The target was phosphoglycolate phosphatase from Gammaproteobacteria.

Target sequence: MKSNHTDCVLFDLDGTFADTAQDLHYALNLQLERHGREPVSFQQLRPSVSHGSRAMLQVGFGIDPEHPDFSALQKEFLDLYLQNIAQQTKPFEGMLELLDELESLAIRWGIVTNKPARLTDPLMQKLGLQQRASAVISGDTTPYAKPHPEPILQACRESDASPERTLYIGDAQRDIEAGRNAGTRTLIAMFGYLGETDKPETWQADGRIDHPAQILEWL

Starting minibinder sequence: ESFELTEDEYEEIKLQRKANRLLSKIAREHGARGFRAEAMDAVFDGDYENASPEERELYEVIKKLPPEELEELREIREEIRRLKARR

Predicted complex (target, then binder):
């Protein structure tokens, strides 16, 4: 089946492409233990994952970036996560089959994440998918992060695809804003790390999916 | 200790992506299915007995390529192998 509208499919990483929350939860609880603090539950942490280490450290330590210990705790958290990279992380169910189908249709695919490259790249390598992507754009690959469109526009250039023939999928409001700002079509990954305060019906996405295979309906 | 990618690993990844982009372009131009960069091994190493249907399809497409495109693929593959050998 050839696509009539889509040359490229781009994904957010955490909560869209790969189920990373368990490894981040493990790293945070290991850090909390080192500091003599009680662990947090997975349910308590999961909604914060797509909002980065700032949000996760707020959950675990109750601190924000202005706290004098924030920089050191952030570094420690990310180092612990890196040391245990991809122990439980897998692509979401159905994702690998989707990638096989995209590749058979000559549709490019890639990653656009605010996650730093020093975490993204080892993770993607450990999953065996780093070299299959046409682009992997991390939070520090360009001067801008989502919701700015530049990370998505860079991924489009590296994938030899125009934004208007590109589909961007993410689980956070900033993903949908970034895709809209870039001129892509957008889908919300409803299986991702949405929290109680998220209102996806207000994000003005082109659609929503409950499973990666549904992306095929949007090509 | 560091679990970060080395400079050689980053360069390998860039070359793999360049190969994937070129193979995708070739597939579109010839009305073929898309190819992954790993499929180049069957073509350039001559391991046709174990080649998947995808790899065999790539071989048939590659036989039709202008010499310049074929050489570009070969050069990318050779550099990837050189980087892996330094690991």
């Amino acid at each position: 089946m050839k696509s009539n509208h889509t040359d490229c499919v781009l994904f957010d990483l955490d909560g869209t492409f790969a189920d990373t929350a368990q490894d981040l939860h493990y790293a945070l609880n290991l850090q909390l233990e080192r500091h003599g603090r009680e662990p947090v539950s997975f349910q308590q942490l999961r909604p914060s994952v797509s909002h980065g280490s700032r949000a996760m450290l707020q959950v675990g330590f109750g601190i924000d970036p202005e706290h004098p210990d924030f920089s050191a705790l952030q570094k420690e958290f990310l180092d612990l996560y890196l040391q245990n990279i991809a122990q439980q992380t897998k692509p979401f169910e159905g994702m690998l089959e989707l990638l096989d189908e995209l590749e058979s249709l000559a549709i490019r695919w890639g990653i656009v994440t605010n996650k730093p490259a020093r975490l993204t790249d080892p993770l993607m390598q450990k999953l065996g998918l780093q070299q299959r992507a046409s682009a992997v754009i991390s939070g520090d690959t360009t001067p801008y992060a989502k919701p700015h469109p530049e990370p998505i526009l860079q991924a489009c250039r590296e994938s030899d695809a125009s934004p208007e023939r590109t589909l961007y999928i993410g689980d956070a409001q900033r993903d949908i804003e970034a895709g809209r700002n870039a001129g892509t079509r957008t889908l919300i990954a409803m299986f991702g790390y949405l929290g109680e305060t998220d209102k996806p019906e207000t994000w003005q996405a082109d659609g929503r999916i409950d499973h990666p295979a549904q992306i095929l309906e949007w090509l | 200790e560091s679990f970060e990618l080395t400079e050689d690993e980053y360069e390998e990844i860039k070359l793999q992506r360049k190969a994937n982009r070129l193979l995708s372009k070739i597939a579109r131009e010839h009305g073929a299915r898309g190819f992954r960069a790993e499929a180049m091994d069957a073509v350039f190493d001559g391991d046709y007995e174990n080649a998947s249907p995808e790899e065999r399809e790539l071989y048939e497409v590659i036989k039709k390529l202008p010499p310049e495109e074929l050489e570009e693929l070969r050069e990318i593959r050779e550099e990837i192998r050189r980087l892996k050998a330094r690991r």

All structures and binding outcomes described here were computed, not measured.

The first variant was E4F+R28N. In the starting binder, the initial parent, loop residue Glu4 grazed target Leu82 and Arg118, while Arg28 in helix 1 formed a salt bridge with target Asp160 near the like-charged Arg108. Judged against the parent, the pair was predicted to confer greatly diminished binding. No reliable pose emerged, leaving the responsible mutation unidentified.

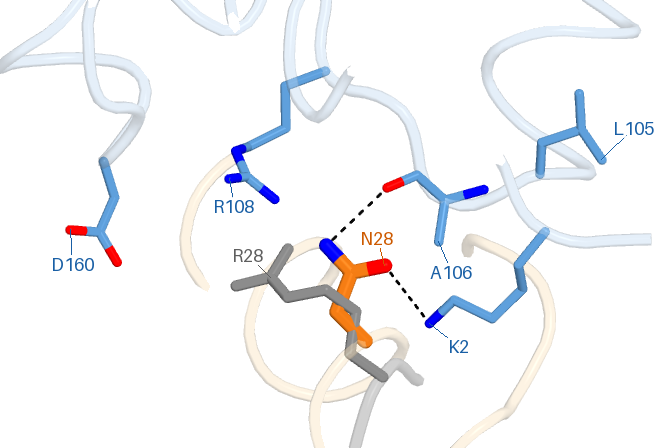
R28N near target Ala106, Arg108 and Asp160, with the old side chain gray, the new one orange and target residues blue. In every panel, a dashed line is a polar contact in that particular model; the text goes by what most predictions agree on, which may be fewer bonds.

R33N+R36Q altered the loop after helix 1, where Arg33 packed on target Ser104 and Arg36 lay against target Glu103, close to Arg132. The change seemed to hurt predicted binding badly. The binder could not be placed with confidence, perhaps because shorter, neutral amides served this partly acidic patch poorly.

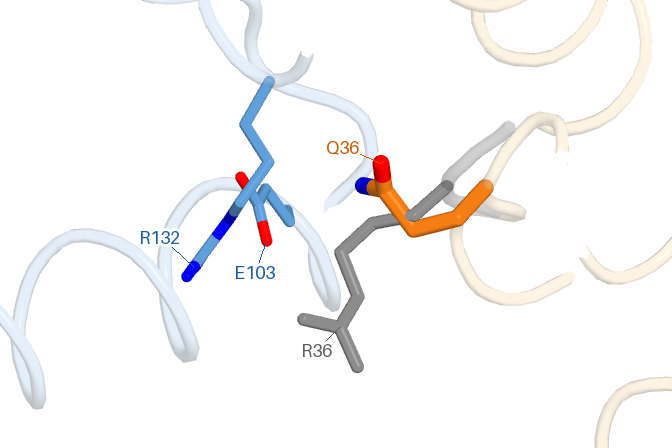
R36Q with target Glu103 and Arg132.

L5A+R28M replaced loop residue Leu5, which rested on target Asp121 and Gln125, and the salt-bridging Arg28. The mutant was classified as strongly affinity-reducing in the prediction. Its pose was uncertain. Alanine may have offered too little packing surface, although methionine also removed a charge.

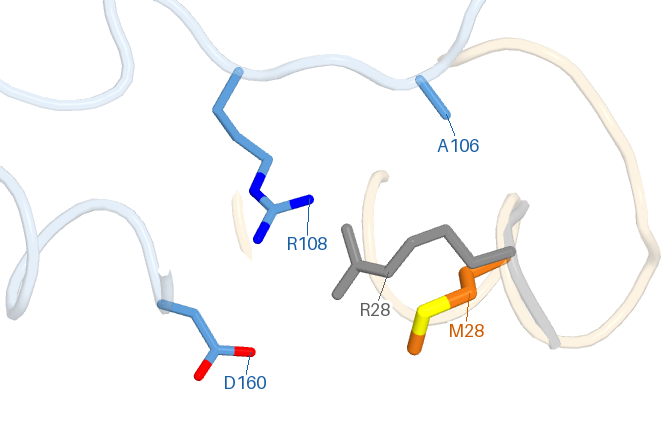
R28M, overlaid on the parent pose, with target Ala106, Arg108 and Asp160.

E4R+L5V combined a charge reversal at the edge of target Leu82 and Arg118 with a shorter side chain against target Asp121 and Gln125. Relative to the parent, modelled binding was much weaker. No dependable complex resulted; repulsion from target Arg118 and the reduced reach of valine were both plausible causes.

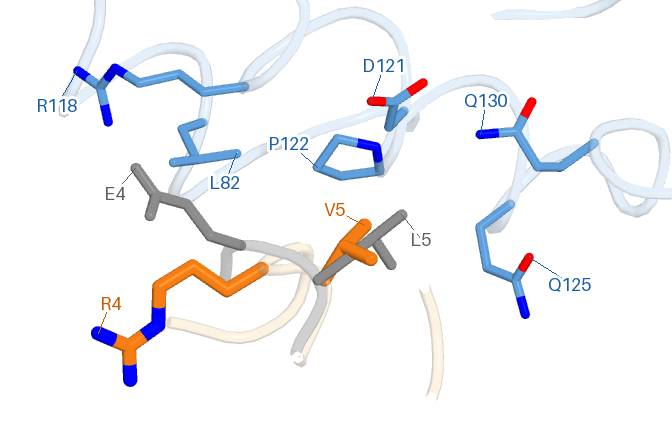
E4R+L5V, overlaid on the parent pose, with target Leu82, Arg118, Asp121 and Gln125.

R36K+E38M changed Arg36, beside target Glu103 and Arg132, and Glu38 in helix 2, which brushed target Gln131. The change appeared to hurt predicted binding. Placement was unreliable even though lysine kept the positive charge, suggesting that either arginine's broad guanidinium group or Glu38 mattered.

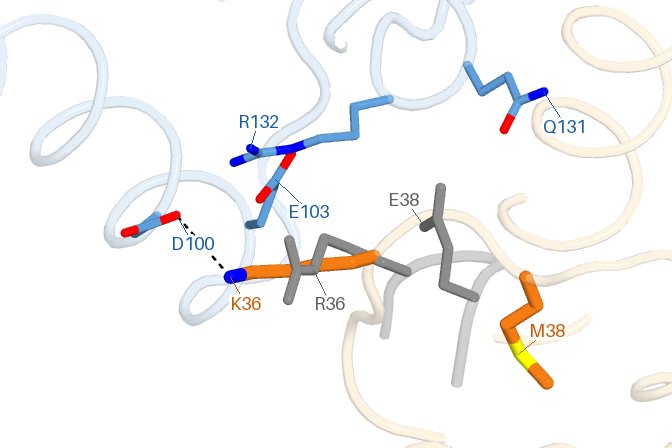
R36K+E38M with target Glu103, Gln131 and Arg132.

I13T+G31N replaced Ile13 in helix 1, which packed on target Gln130, and loop residue Gly31, which only skimmed target Lys2. The mutant was classed as affinity-enhancing in the model and became the parent. Thr13 packed on both Gln130 and Gln131 of the target, whereas Asn31 made no persistent contact. Binder Glu12 gained a hydrogen bond to target Gln131, and Arg28 traded its salt bridge for packing and a backbone hydrogen bond at target Ala106. A small, polar threonine plausibly suited the glutamines, though its contribution was not isolated.

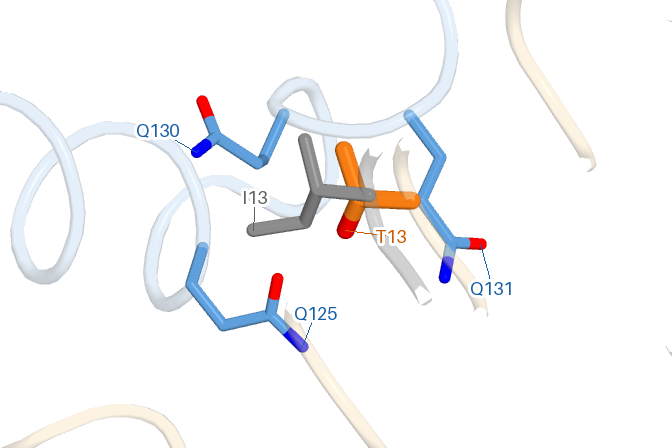
I13T with target Gln125, Gln130 and Gln131.

T13Q+R28G lengthened the side chain facing target Gln130 and Gln131 and removed the one contacting target Ala106. Against the new parent, it was predicted to confer sharply diminished binding. The pose was unresolved. Glutamine may have crowded the site, and glycine may have destabilized helix 1.

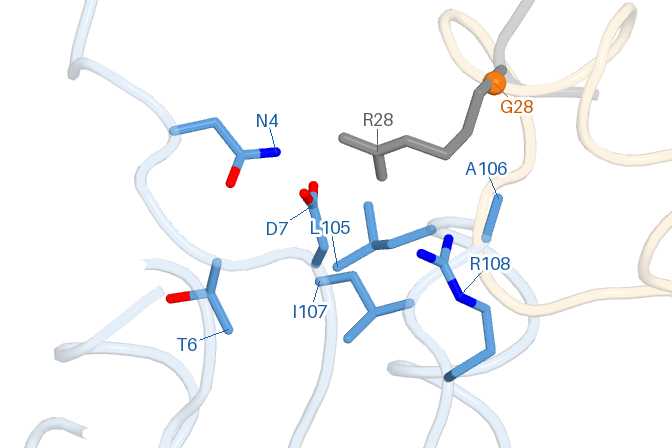
R28G, overlaid on the parent pose, with target Ala106 and Arg108.

E9R+Q16L changed two helix 1 residues: Glu9, which had no lasting target contact, and Gln16, which packed on target Gln131. The change seemed very damaging to computed binding. No convincing pose was found, and the parent's contacts did not explain so large an effect.

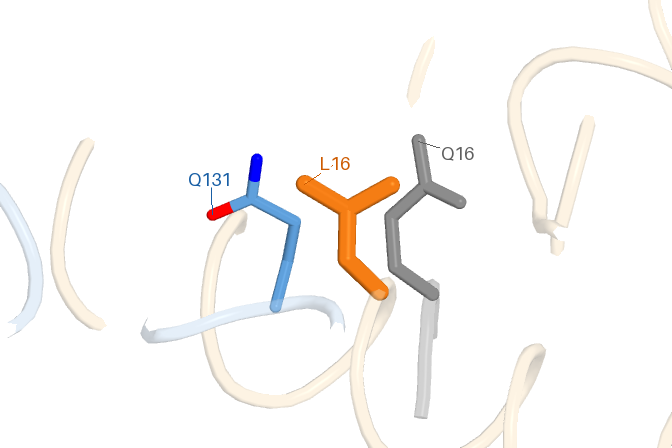
Q16L with target Gln131.

E4R+Y10L replaced Glu4, now without steady target contact, and Tyr10 in helix 1, which packed on and hydrogen-bonded to target Asp121. Its predicted classification was strongly affinity-reducing. The binder had no well-defined position, possibly because leucine cannot donate a side-chain hydrogen bond to a carboxylate.

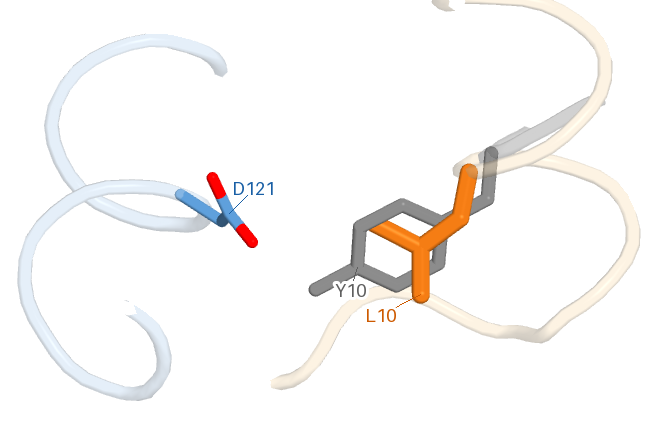
Y10L with target Asp121.

R17K+G34D altered two residues that engaged the target backbone. Arg17 in helix 1 hydrogen-bonded to the main chain of target Gln130 and Ala133 and to the Gln130 side chain, and packed on target Ala133 and Val136. Loop residue Gly34 shared a backbone hydrogen bond with target Ser104. Compared with the parent, predicted binding fell steeply. No pose was trustworthy. Lysine probably could not reproduce arginine's spread of donors, and aspartate may have strained the loop.

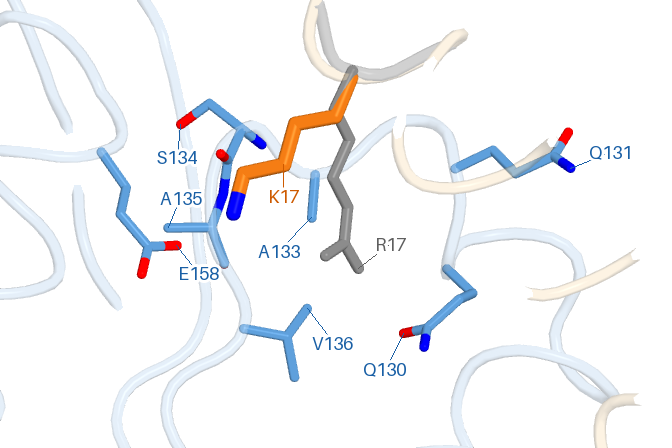
R17K, overlaid on the parent pose, with target Gln130, Ala133 and Val136.

F3M+Q16T replaced Phe3, which lay in the N-terminal loop against target Leu82, Gln83 and Ile85, and Gln16, against target Gln131. The change seemed to help predicted binding and was carried forward. Met3 kept the contacts with the two hydrophobic residues, and Thr16 still packed on Gln131. Binder Arg36 gained packing on target Arg132, while Arg28 left target Ala106. Flexible methionine or compact threonine may have fitted more closely, but their effects could not be separated.

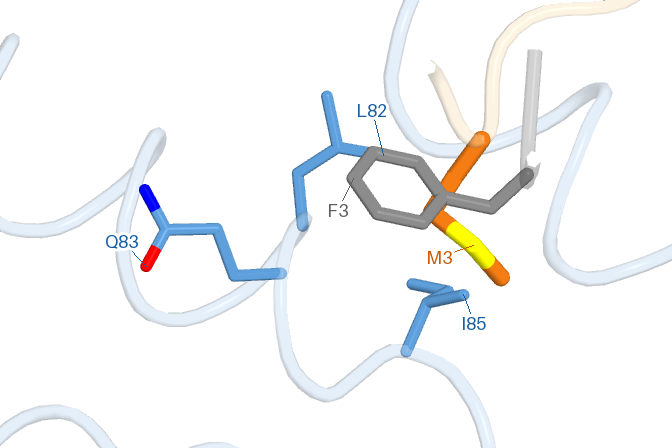
F3M with target Leu82, Gln83 and Ile85.

S24V+R36E changed Ser24 in helix 1, hydrogen-bonded to the backbone of target Ala106, and Arg36, now salt-bridged to target Glu103 and packed on Arg132. The model classified the mutant as severely affinity-reducing. Its placement was indeterminate. Valine lacked the hydroxyl, and glutamate would be expected to repel Glu103.

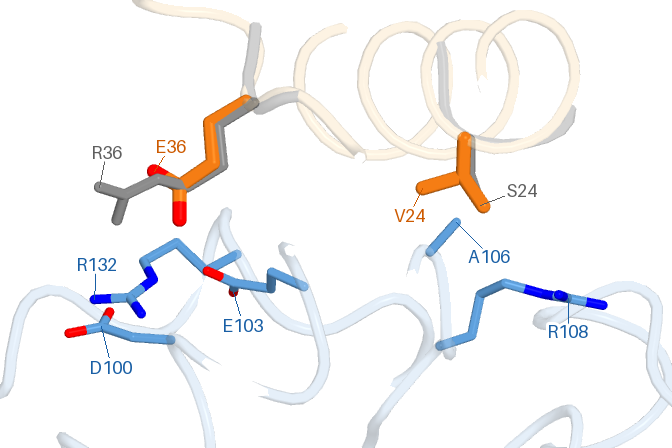
S24V+R36E, overlaid on the parent pose, with target Glu103, Ala106 and Arg132.

S24Q+R28Q put glutamine at both Ser24, the partner of target Ala106, and Arg28, which lay near target Arg108. Judged against the parent, modelled binding was greatly diminished. Gln24 merely packed on Ala106, while Gln28 packed there and took over the backbone hydrogen bond. Binder Leu5 lost contact with target Pro122. Removing the like-charge pairing apparently did not compensate, and the bulkier residue 24 may have displaced the helix.

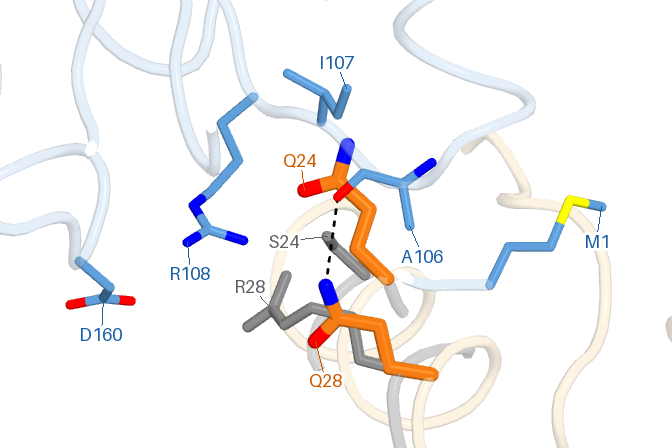
S24Q+R28Q with target Ala106, Arg108 and Asp160.

Y10V+R17A shortened the residues hydrogen-bonded to target Asp121 and to target Gln130 and Ala133, respectively. The change appeared to hurt considerably in the prediction. No credible complex was obtained, consistent with the loss of two polar anchors on helix 1.

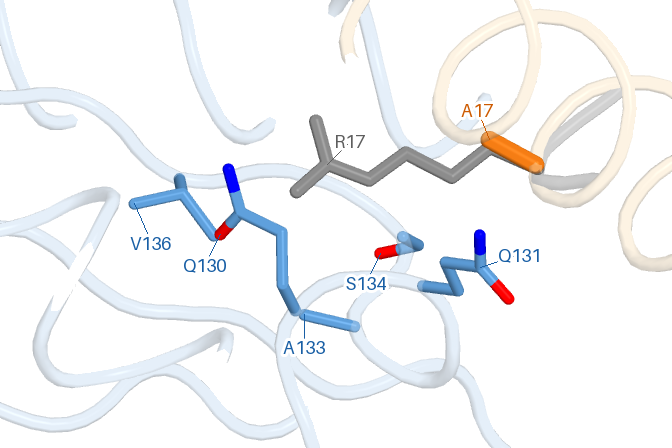
R17A, overlaid on the parent pose, with target Gln130, Ala133 and Val136.

L5Q+Y10F replaced Leu5, packed on target Asp121, Pro122 and Gln125, and removed the Tyr10 hydroxyl that bonded to Asp121. The computed classification was strongly affinity-reducing. Neither new residue held a steady contact, and binder Met3 left target Ile85. Binder Arg21 gained contacts with target Glu158 and Ser159, and Arg28 with the target Ala106 backbone. The N-terminal end seemed to have lifted away once it lost both the leucine and the hydroxyl.

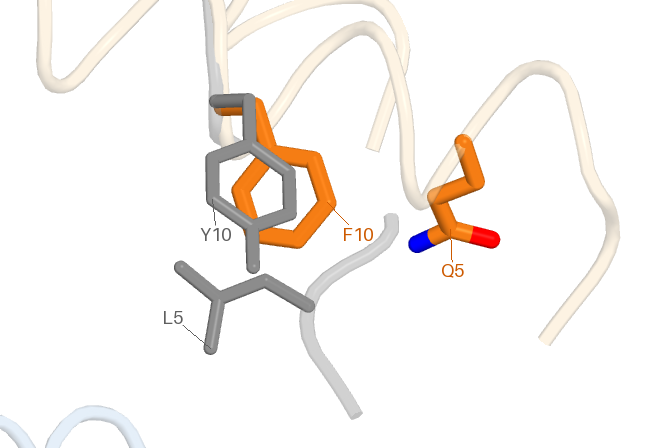
L5Q+Y10F, with the parent binder overlaid on the variant pose and no target residue near enough to draw.

T13I+A27L restored isoleucine against target Gln130 and Gln131 and enlarged Ala27 in helix 1, which barely reached target Ala106. Relative to the parent, much weaker binding was predicted. The pose was unsettled. This agreed with a preference for threonine at position 13, although Leu27 might also have caused crowding.

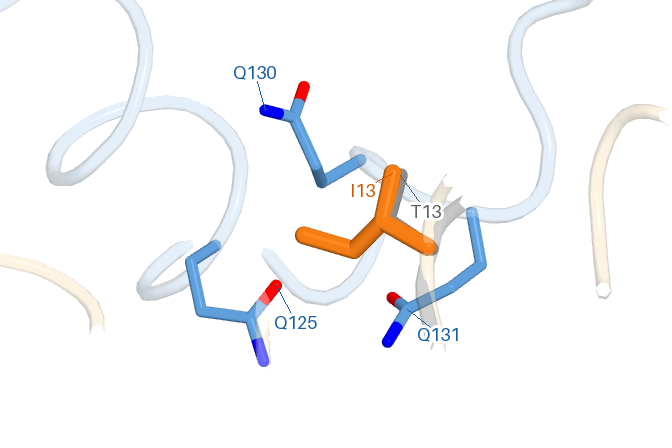
T13I with target Gln125, Gln130 and Gln131.

T16V+E69T changed Thr16, packed on target Gln131, and Glu69 in helix 4, which had no stable target contact. The change seemed to help modelled binding, and the variant became the parent. Val16 retained the packing, Thr69 made no steady contact, and binder Ser24 gained a hydrogen bond to target Arg108. Given the earlier threonine and leucine variants, position 16 may have favored a small, β-branched shape regardless of polarity, though an indirect effect of E69T remained possible.

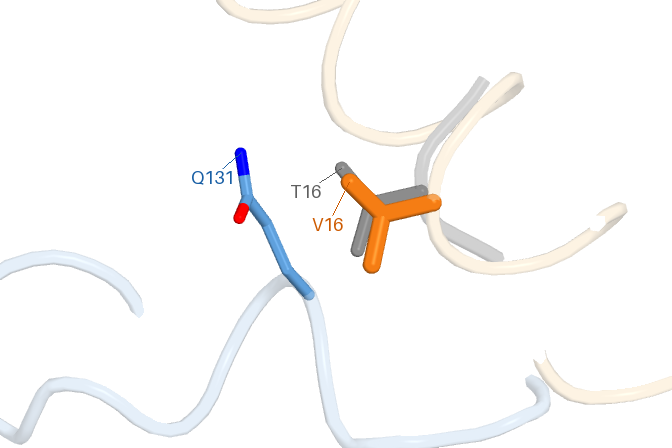
T16V with target Gln131.

E12V+R17L placed hydrophobic residues at Glu12, which packed on and hydrogen-bonded to target Gln131, and Arg17, bonded to the backbone of target Gln130 and Ala133. The mutant was predicted to be strongly affinity-reducing. It could not be positioned reliably, probably because neither side chain could replace those hydrogen bonds.

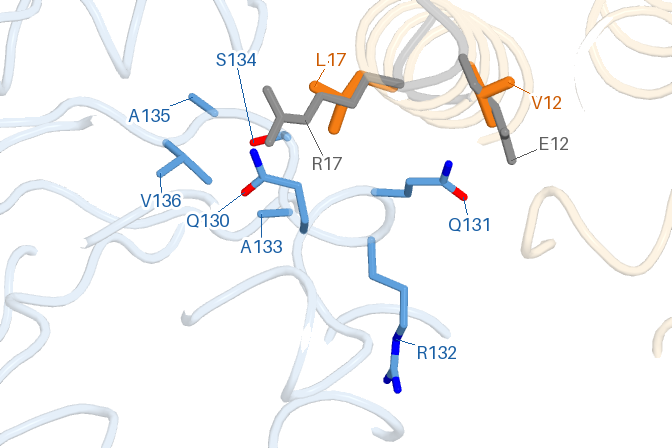
E12V+R17L, overlaid on the parent pose, with target Gln130, Gln131 and Ala133.

The best design overall carried F3M+I13T+Q16V+G31N+E69T. It had a confidently modelled interface and was predicted to bind far better than the starting design.

Final sequence: ESMELTEDEYEETKLVRKANRLLSKIAREHNARGFRAEAMDAVFDGDYENASPEERELYEVIKKLPPETLEELREIREEIRRLKARR

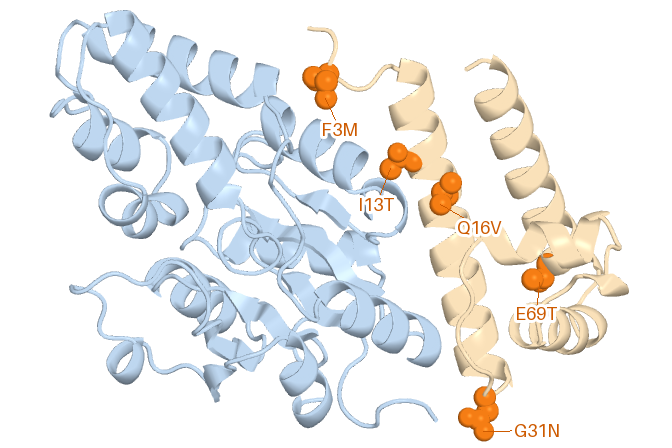
The final complex, with the target pale blue, the binder pale orange and side chains differing from the start as orange spheres.

Because mutations were always paired, individual preferences remained inferences. The predictions favored an interface carried by helix 1 and its flanking loops. At the N-terminal end, they favored flexible, hydrophobic Met3 on target Leu82 and Ile85, Leu5 on target Pro122 and Gln125, and a hydroxyl-bearing Tyr10 for target Asp121. Around target Gln130, Gln131 and Ala133, they favored compact, β-branched Thr13 and Val16, with Glu12 and Arg17 supplying hydrogen bonds. Farther along, they favored a small, polar Ser24 and a long Arg28 at target Ala106, Gly34 against the target Ser104 backbone, and Arg36 for target Glu103.

The predictions argued against shortening Leu5 or making it polar, removing hydrogen-bonding groups from binder positions 10, 12, 17 and 24, and placing longer side chains at 13, 16 and 24. Every variant that replaced Arg17, Arg28 or Arg36 was predicted to bind worse, even where lysine preserved the charge or the mutation removed a like-charge pairing.